Designing a nanobody against a bacterial cyclophilin-like domain

The target is a bacterial cyclophilin-like domain-containing protein: MIVTVNGHDLELELADNRSAQALVDLVGTEGLTLTMEDYGGFEKVGLLPQRLHADDEQITTGPGDVILYQGDKLAIYDGTNSWSFTRLGRITGVGEQELRQVLGPGDISATLRRSGTEG

The starting binder is a nanobody (VHH): QVQLVETGGGLVQPGGSLRLSCTASGFTLRLPITTWYRQAPGKQRELVAVIGGGDGRTNYTDSVRGRFTISRDNTKNMVYLQMNSLKPEDTAVYYCNVYHDDSWGQGTQVTVSS

Predicted complex (target, then binder):
């Protein structure tokens, strides 16, 4: 899956679970754009247009983790937190400093789209 | 259920200092992101400072950067906000919260007045 933020395309490697599949289905062939709020410089969090299946567990996040929070929020992490989340995937192919620069300070608009390999 | 208790507020002159304390009943503050917010009368609650869940990384809103310091004492299960060089615009009720929790304590009043 591709996540576009601030004009940069980031590869999201999806988790092998029901919730990640539900995200793929939600994104569809048309893609999905989210307004995402910055939370103290540790994550960007946005409300999904519908609730997804959640299978929450205690997770410690790091930069690049993408999680589902409370079934209806998607978060891209740029820091460490320990909370009850469902894993959706991880941003790959960039280092932590590059990711932090791409996400930048403040709120963002993120566009999710299927990559060619997902169909 | 998380219950948070804020203490340490009071009346202080401009340029003065206060240390606010946040403690939780029934769980440890060392693992989640913990945040101080404040709310002045007639205004929305705003983020002041945040401390990371395991890495100790901190961040601040611009208006308090360099004056306020958030810290954690895991042996006492406490998160603190050290407030230096206080200004009248810092007058507010201060609240601590853990990662987007909907439960709020009563807060602690900080009044900066000559």
């Amino acid at each position: 899956m591709i996540v576009t933020v601030n004009g940069h395309d980031l590869e999201l490697e999806l988790a092998d679970n029901r919730s990640a599949q539900a995200l793929v289905d939600l994104v569809g062939t048309e893609g999905l754009t989210l307004t995402m709020e910055d939370y103290g410089g540790f994550e960007k969090v946005g409300l999904l247009p519908q609730r997804l299946h959640a299978d929450d567990e205690q997770i410690t996040t790091g930069p690049g983790d993408v999680i589902l929070y409370q079934g209806d929020k998607l978060a891209i992490y740029d820091g460490t937190n320990s909370w009850s989340f469902t894993r959706l995937g991880r941003i790959t192919g960039v280092g932590e400093q590059e990711l932090r620069q791409v996400l930048g300070p403040g709120d963002i608009s993120a566009t999710l789209r299927r990559s060619g390999t997902e169909g | 259920q998380v219950q948070l208790v804020e203490t340490g507020g009071g009346l202080v002159q401009p340029g003065g200092s206060l240390r606010l304390s946040c403690t939780a009943s029934g769980f440890t503050l060392r693992l989640p992101i913990t945040t101080w917010y404040r709310q002045a009368p007639g205004k929305q609650r705003e983020l002041v400072a945040v401390i990371g869940g395991g890495d100790g990384r901190t961040n601040y809103t611009d208006s308090v950067r360099g004056r306020f310091t958030i810290s954690r004492d895991n042996t006492k299960n406490m998160v603190y906000l050290q407030m230096n060089s206080l200004k009248p615009e810092d007058t507010a009720v201060y609240y601590c919260n853990v990662y987007h929790d909907d439960s709020w304590g009563q807060g602690t009043q900080v009044t900066v007045s000559s």

The site combines strand residues, including the target's aromatic Y39, F42, Y69, Y77, W83 and F85 and acidic E43, with loops at G40–G41 and D78–N81. All three binder CDRs reach it. Numbering is sequential along each chain and follows no antibody scheme. Structures and outcomes alike are computed, with nothing measured by experiment. Every mutation is in the binder, and each mutant is compared with the baseline, the best design so far.

1. Q: In CDR1, I33 rests against the target's Y39, F42 and N81, while G52 in CDR2 grazes F42 and T80. Should we expect I33L+G52F to bind better or worse than the start?
A: Far worse, by prediction. The model finds no reliable placement for the binder. A phenyl ring may not fit where glycine sits, but the two mutations cannot be separated here.

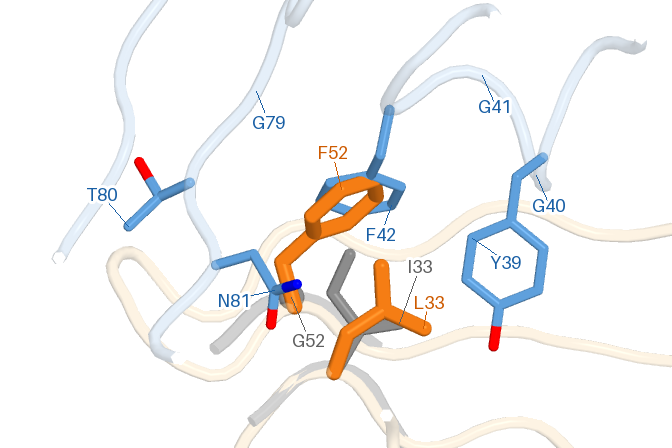
I33L+G52F laid onto the earlier pose near the target's Y39, F42, T80 and N81, with old side chains gray, new ones orange and target residues blue. In every panel, a dashed line is a polar contact in that particular model; a bond that most other predictions lack is treated as absent in the text.

2. Q: L31 in CDR1 forms a backbone-to-backbone hydrogen bond with the target's S82. Does L31G favour or disfavour binding?
A: It favours predicted binding and becomes the baseline. G31 keeps the same bond, which needs no side chain. Glycine may let the loop settle more comfortably, though this contact alone does not explain the gain.

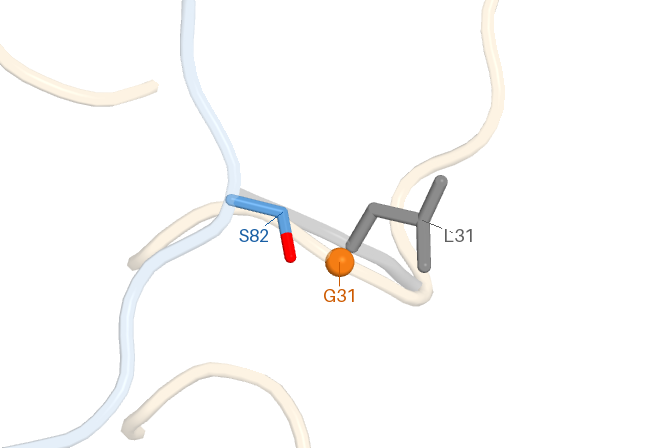
L31G beside the target's S82.

3. Q: P32 lies against the target's W83, and its neighbour I33 meets Y39, F42 and N81. Does P32I+I33V leave binding unchanged?
A: No, predicted binding goes down. Both new residues keep those partners and G31 adds a hydrogen bond to S82, but the binder's F27 leaves W83. Losing proline's rigidity or shortening residue 33 could each loosen the fit.

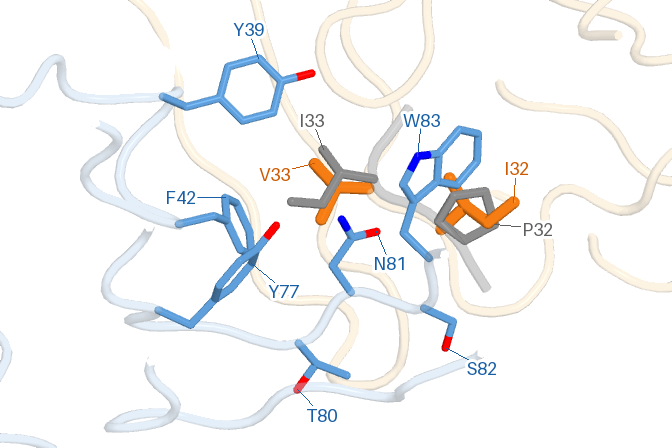
P32I+I33V with the target's Y39, F42, N81 and W83.

4. Q: G31 bonds to the target's S82. Y99 in CDR3 nestles among Y39, Y69, N81, W83 and F85 and hydrogen-bonds to E43 and Y77. Would G31N+Y99H bind better or worse?
A: Worse; modelled binding drops. N31 keeps the backbone bond and leans on S82. H99 still bonds to E43, but of the aromatics it touches only Y39. The binder's H100 picks up Y69, Y77 and F85, while it and I33 lose Y39. The smaller ring probably fills the pocket poorly, although G31N may contribute.

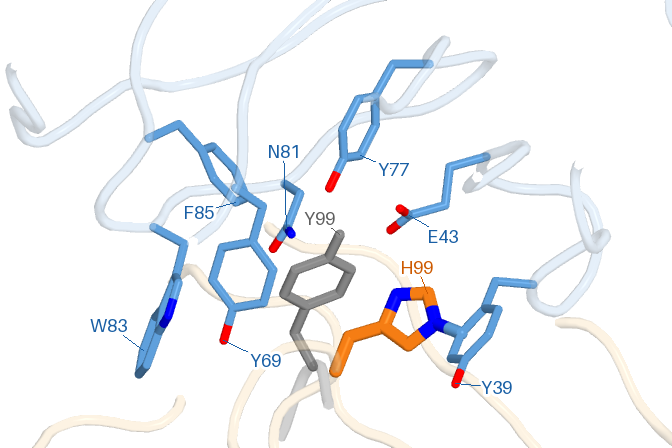
Y99H among the target's Y39, E43, Y69, Y77, W83 and F85.

5. Q: D55 in CDR2 touches the target's T80 and hydrogen-bonds to it. What does D55M do for binding?
A: It is predicted to disfavour binding. M55 makes no lasting contact with the target. The likely cost is that threonine's hydroxyl loses a polar partner and nothing replaces it.

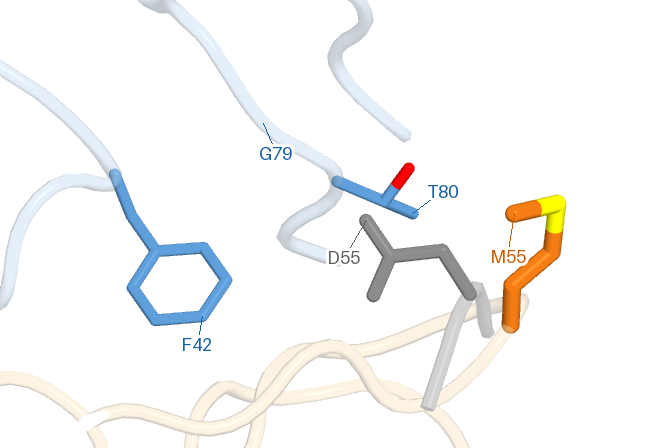
D55M near the target's F42, G79 and T80.

6. Q: The hydroxyl-bearing Y99 bonds to the target's E43 and Y77 from within the aromatic pocket. Is binding the same after Y99F?
A: No, computed binding falls. F99 keeps most of the packing but makes neither hydrogen bond, and D55 loses its bond to T80. Since the mutation removes only the hydroxyl, that group appears to help anchor the ring.

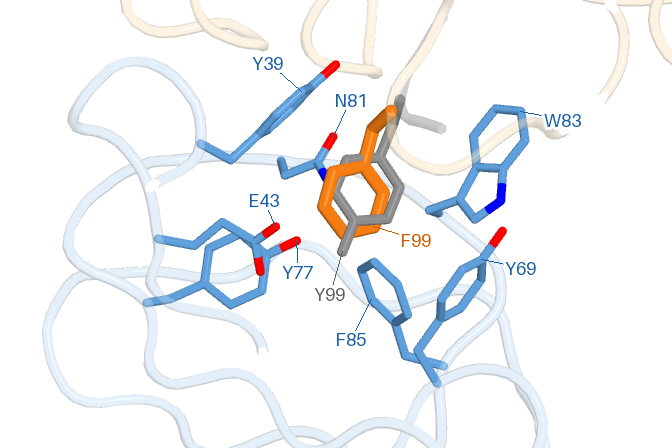
Y99F among the target's Y39, E43, Y77, W83 and F85.

7. Q: D55 holds the target's T80, and Y99 occupies the pocket beside E43. Is D55N+Y99V a better or worse candidate to order?
A: Neither; predicted binding is about the same, and the baseline stays. N55 lets go of T80, and V99 reaches only Y69 and W83. The binder's I33 and T35 lose Y39, while H100 gains packing against E43. The contacts do not explain why these losses are tolerated.

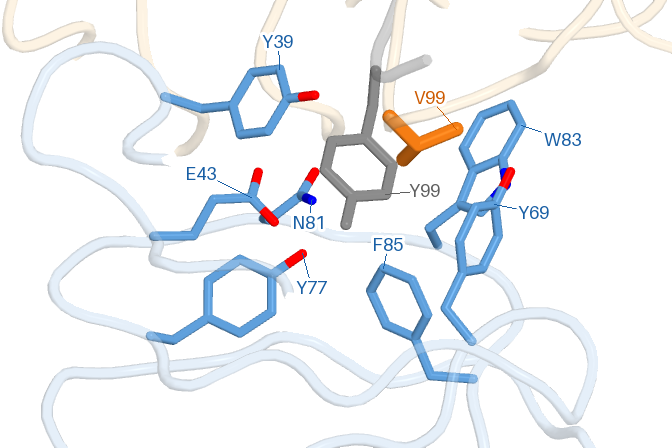
Y99V with the target's Y39, E43, Y69 and W83.

8. Q: In CDR2, V50 sits against the target's G40 and F42, and G52 just brushes F42 and T80. Does V50R+G52D help or hinder binding?
A: It hinders predicted binding severely, leaving no trustworthy model of the complex. Larger, charged groups next to F42 would plausibly crowd the interface and be costly to bury. Either mutation could be responsible.

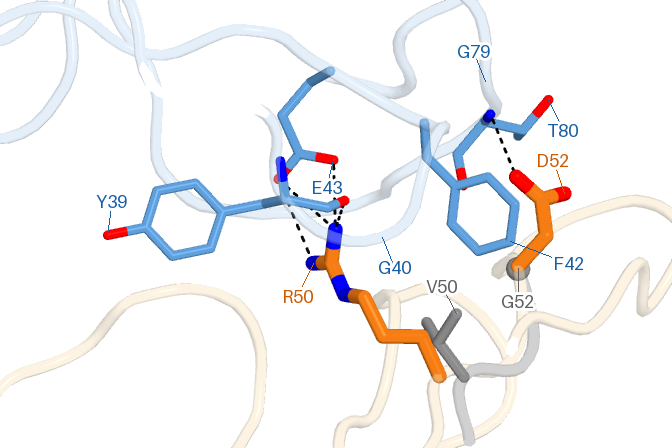
V50R+G52D near the target's G40, F42, E43 and T80.

9. Q: D101 and D102 in CDR3 have no persistent contact with the target. Does D101S+D102E leave binding as it is?
A: No, predicted binding goes up, and this mutant becomes the baseline. Neither new residue engages the target, so the effect seems indirect. Less negative charge or a change in loop shape might help, but neither mutation can be credited alone.

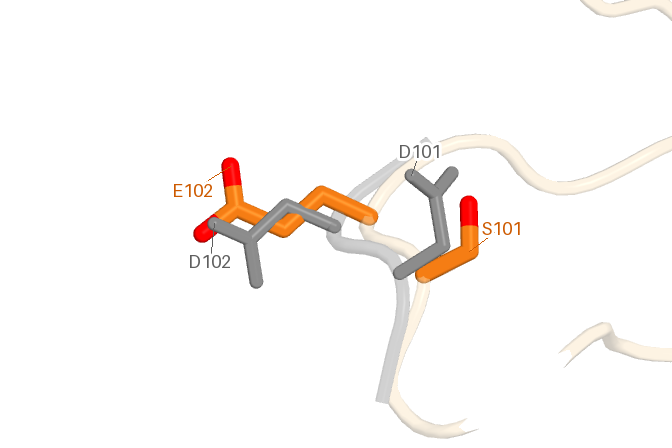
D101S+D102E, with no target residue close enough to be drawn.

10. Q: G56 in CDR2 stays clear of the target. Would G56D bind better or worse?
A: Neither; the prediction hardly moves, and the mutation is not kept. D56 also stays clear, so in this version of the loop its carboxylate presumably faces solvent.

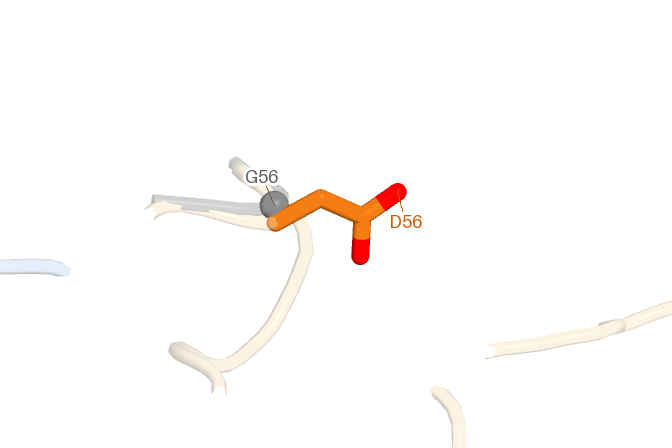
G56D, with no target residue near enough to be shown.

11. Q: R57 in CDR2 hydrogen-bonds to the backbone of the target's G41 and D78 and lies against F42, close to the like-charged R100. Does R57I favour or disfavour binding?
A: It does neither in the model, so R57 stays. I57 keeps only the F42 contact. Relief from charge repulsion may offset the lost hydrogen bonds.

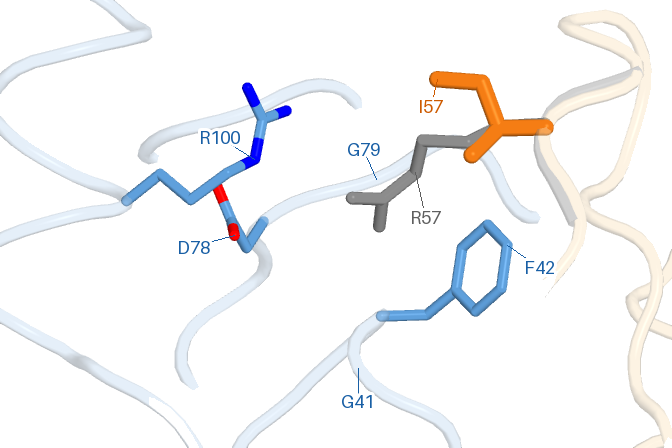
R57I near the target's G41, F42, D78 and R100.

12. Q: I51 in CDR2 skims the target's F42, while Y99 bonds to E43 and Y77. Does I51L+Y99F leave binding unchanged?
A: No, binding is predicted to decline. L51 remains marginal, and F99 sits among the aromatics without hydrogen bonds, although D55 gains one to the T80 backbone. As with Y99F alone, the missing hydroxyl is the likely cause.

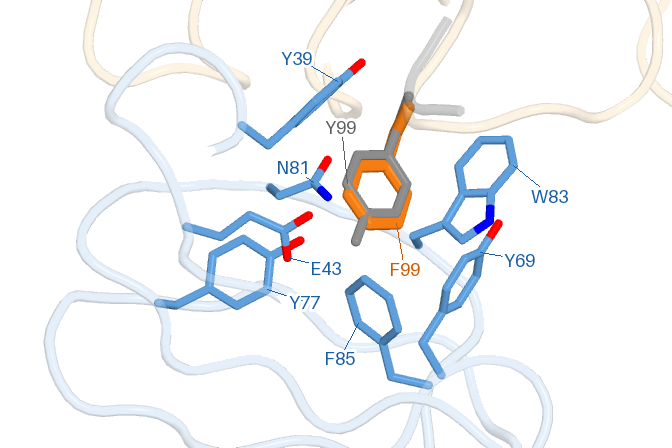
Y99F with the target's Y39, E43, Y69, Y77, W83 and F85.

13. Q: Y99 spans the target's pocket from Y39 to F85. Should Y99V on its own bind better or worse?
A: Worse; expected binding drops. V99 touches only Y69 and W83, with a backbone hydrogen bond to Y69. The binder's I33 and T35 lose Y39 and V98 loses W83, though V2 gains W83 and H100 packs against E43. Valine seems too small for the pocket. The neutral result in mutant 7 involved D55N and an earlier baseline, so the penalty may depend on context.

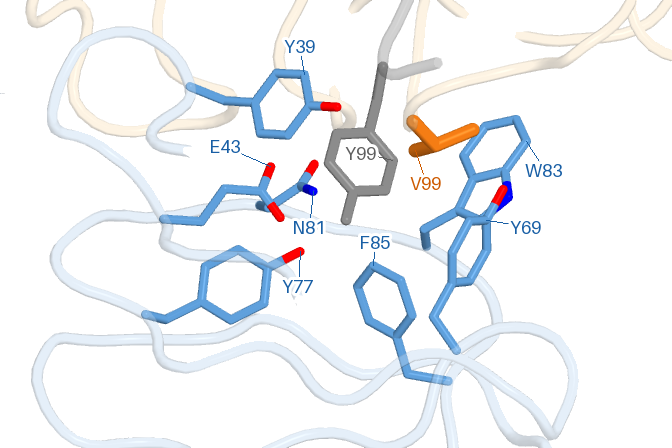
Y99V among the target's Y39, E43, Y69, W83 and F85.

14. Q: In the current baseline D55 simply rests against the target's T80, and G56 is out of contact. How does D55M+G56D affect binding?
A: It favours predicted binding and becomes the baseline. M55 stays off the target, while D56 meets F42 and T80 and hydrogen-bonds to both the side chain and backbone of T80. R57 gains a salt bridge with the target's D78 and packs against R100. Separately, D55M was worse (on an earlier baseline) and G56D neutral. Together they apparently shift the aspartate to a better position for holding T80.

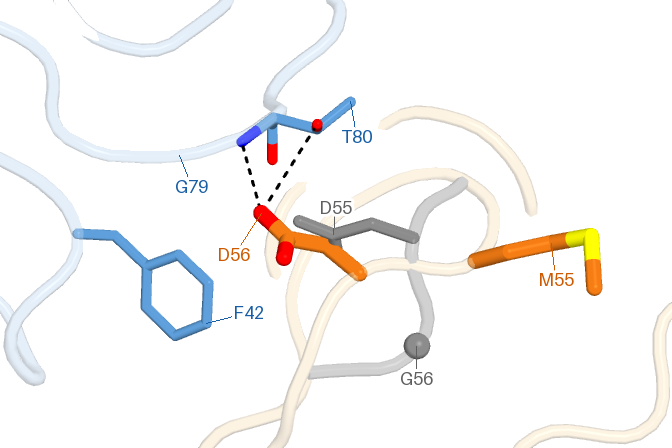
D55M+G56D beside the target's F42, G79 and T80.

15. Q: T35 in CDR1 hydrogen-bonds to the target's Y39, and G53 in CDR2 pairs backbone to backbone with T80. Is binding unchanged by T35I+G53T?
A: No, modelled binding falls sharply. I35 touches Y39 without the hydrogen bond, though H100 gains one to Y39 through its backbone. T53 keeps the T80 pairing and adds contacts along T80, N81 and S82, but D56 loses F42 and its bonds to T80. Added bulk at 53 may displace the loop, and the lost hydroxyl at 35 may also matter.

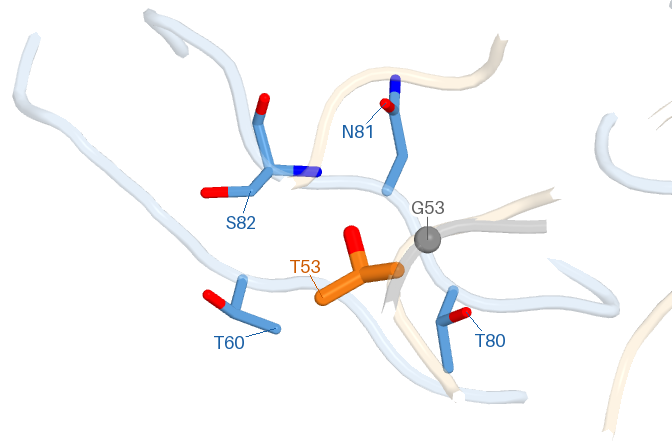
G53T near the target's T80, N81 and S82.

16. Q: G52 makes only glancing contact with the target's F42 and T80. Would G52S bind better or worse?
A: Far worse, the model predicts. S52 presses against F42, and D56 again loses F42 and its bonds to T80. Even a small side chain seems to disturb the loop, through crowding or a backbone shape that suits glycine. That also fits the results of the mutants containing G52F and G52D.

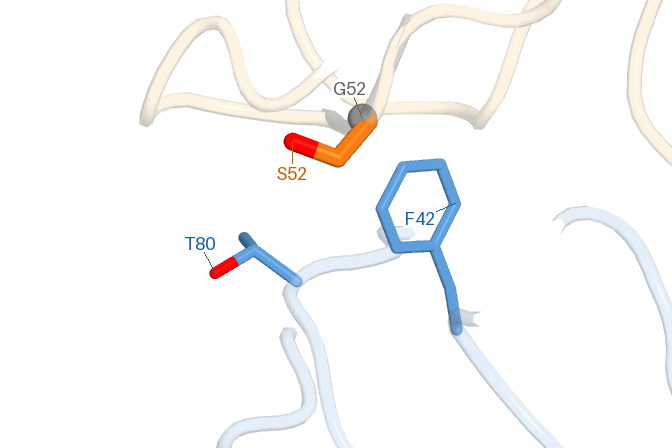
G52S beside the target's F42 and T80.

The best design overall is mutant 14, which carries L31G+D55M+G56D+D101S+D102E: QVQLVETGGGLVQPGGSLRLSCTASGFTLRGPITTWYRQAPGKQRELVAVIGGGMDRTNYTDSVRGRFTISRDNTKNMVYLQMNSLKPEDTAVYYCNVYHSESWGQGTQVTVSS

It is predicted to bind far better than the start, and its interface is modelled with confidence.

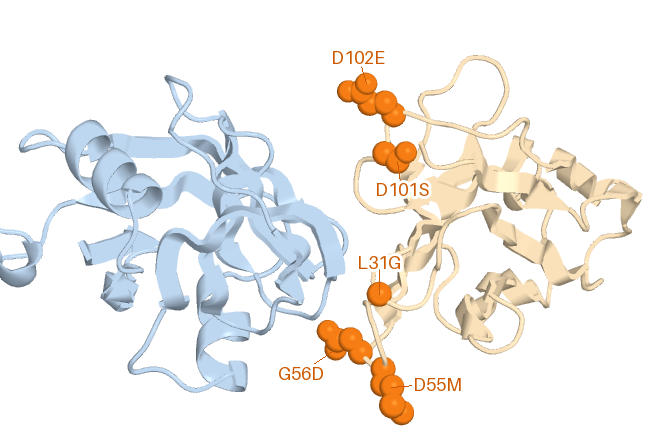
The whole final complex, with the target pale blue, the binder pale orange and side chains that differ from the start as orange spheres.

What does this target want from a binder? The predictions favour tyrosine at binder position 99, with a ring to fill the target's aromatic pocket and a hydroxyl to reach E43 and Y77. In the final model, the binder's F27, P32 and V98 cover W83, I33 and V50 give F42 hydrophobic partners, and T35 and H100 hydrogen-bond to Y39 and E43, respectively.

Along the target's T80–S82 stretch, the predictions favour backbone pairing through the binder's G31 and G53, and an aspartate for T80, best placed at 56 together with M55. Position 57 tolerates isoleucine, at least before that shift, and S101 with E102 helps without direct contact. Above all, the predictions argue against a side chain at 52. They also discourage shrinking Y99 or removing its hydroxyl and, less certainly, adding bulk at 53 or charge at 50.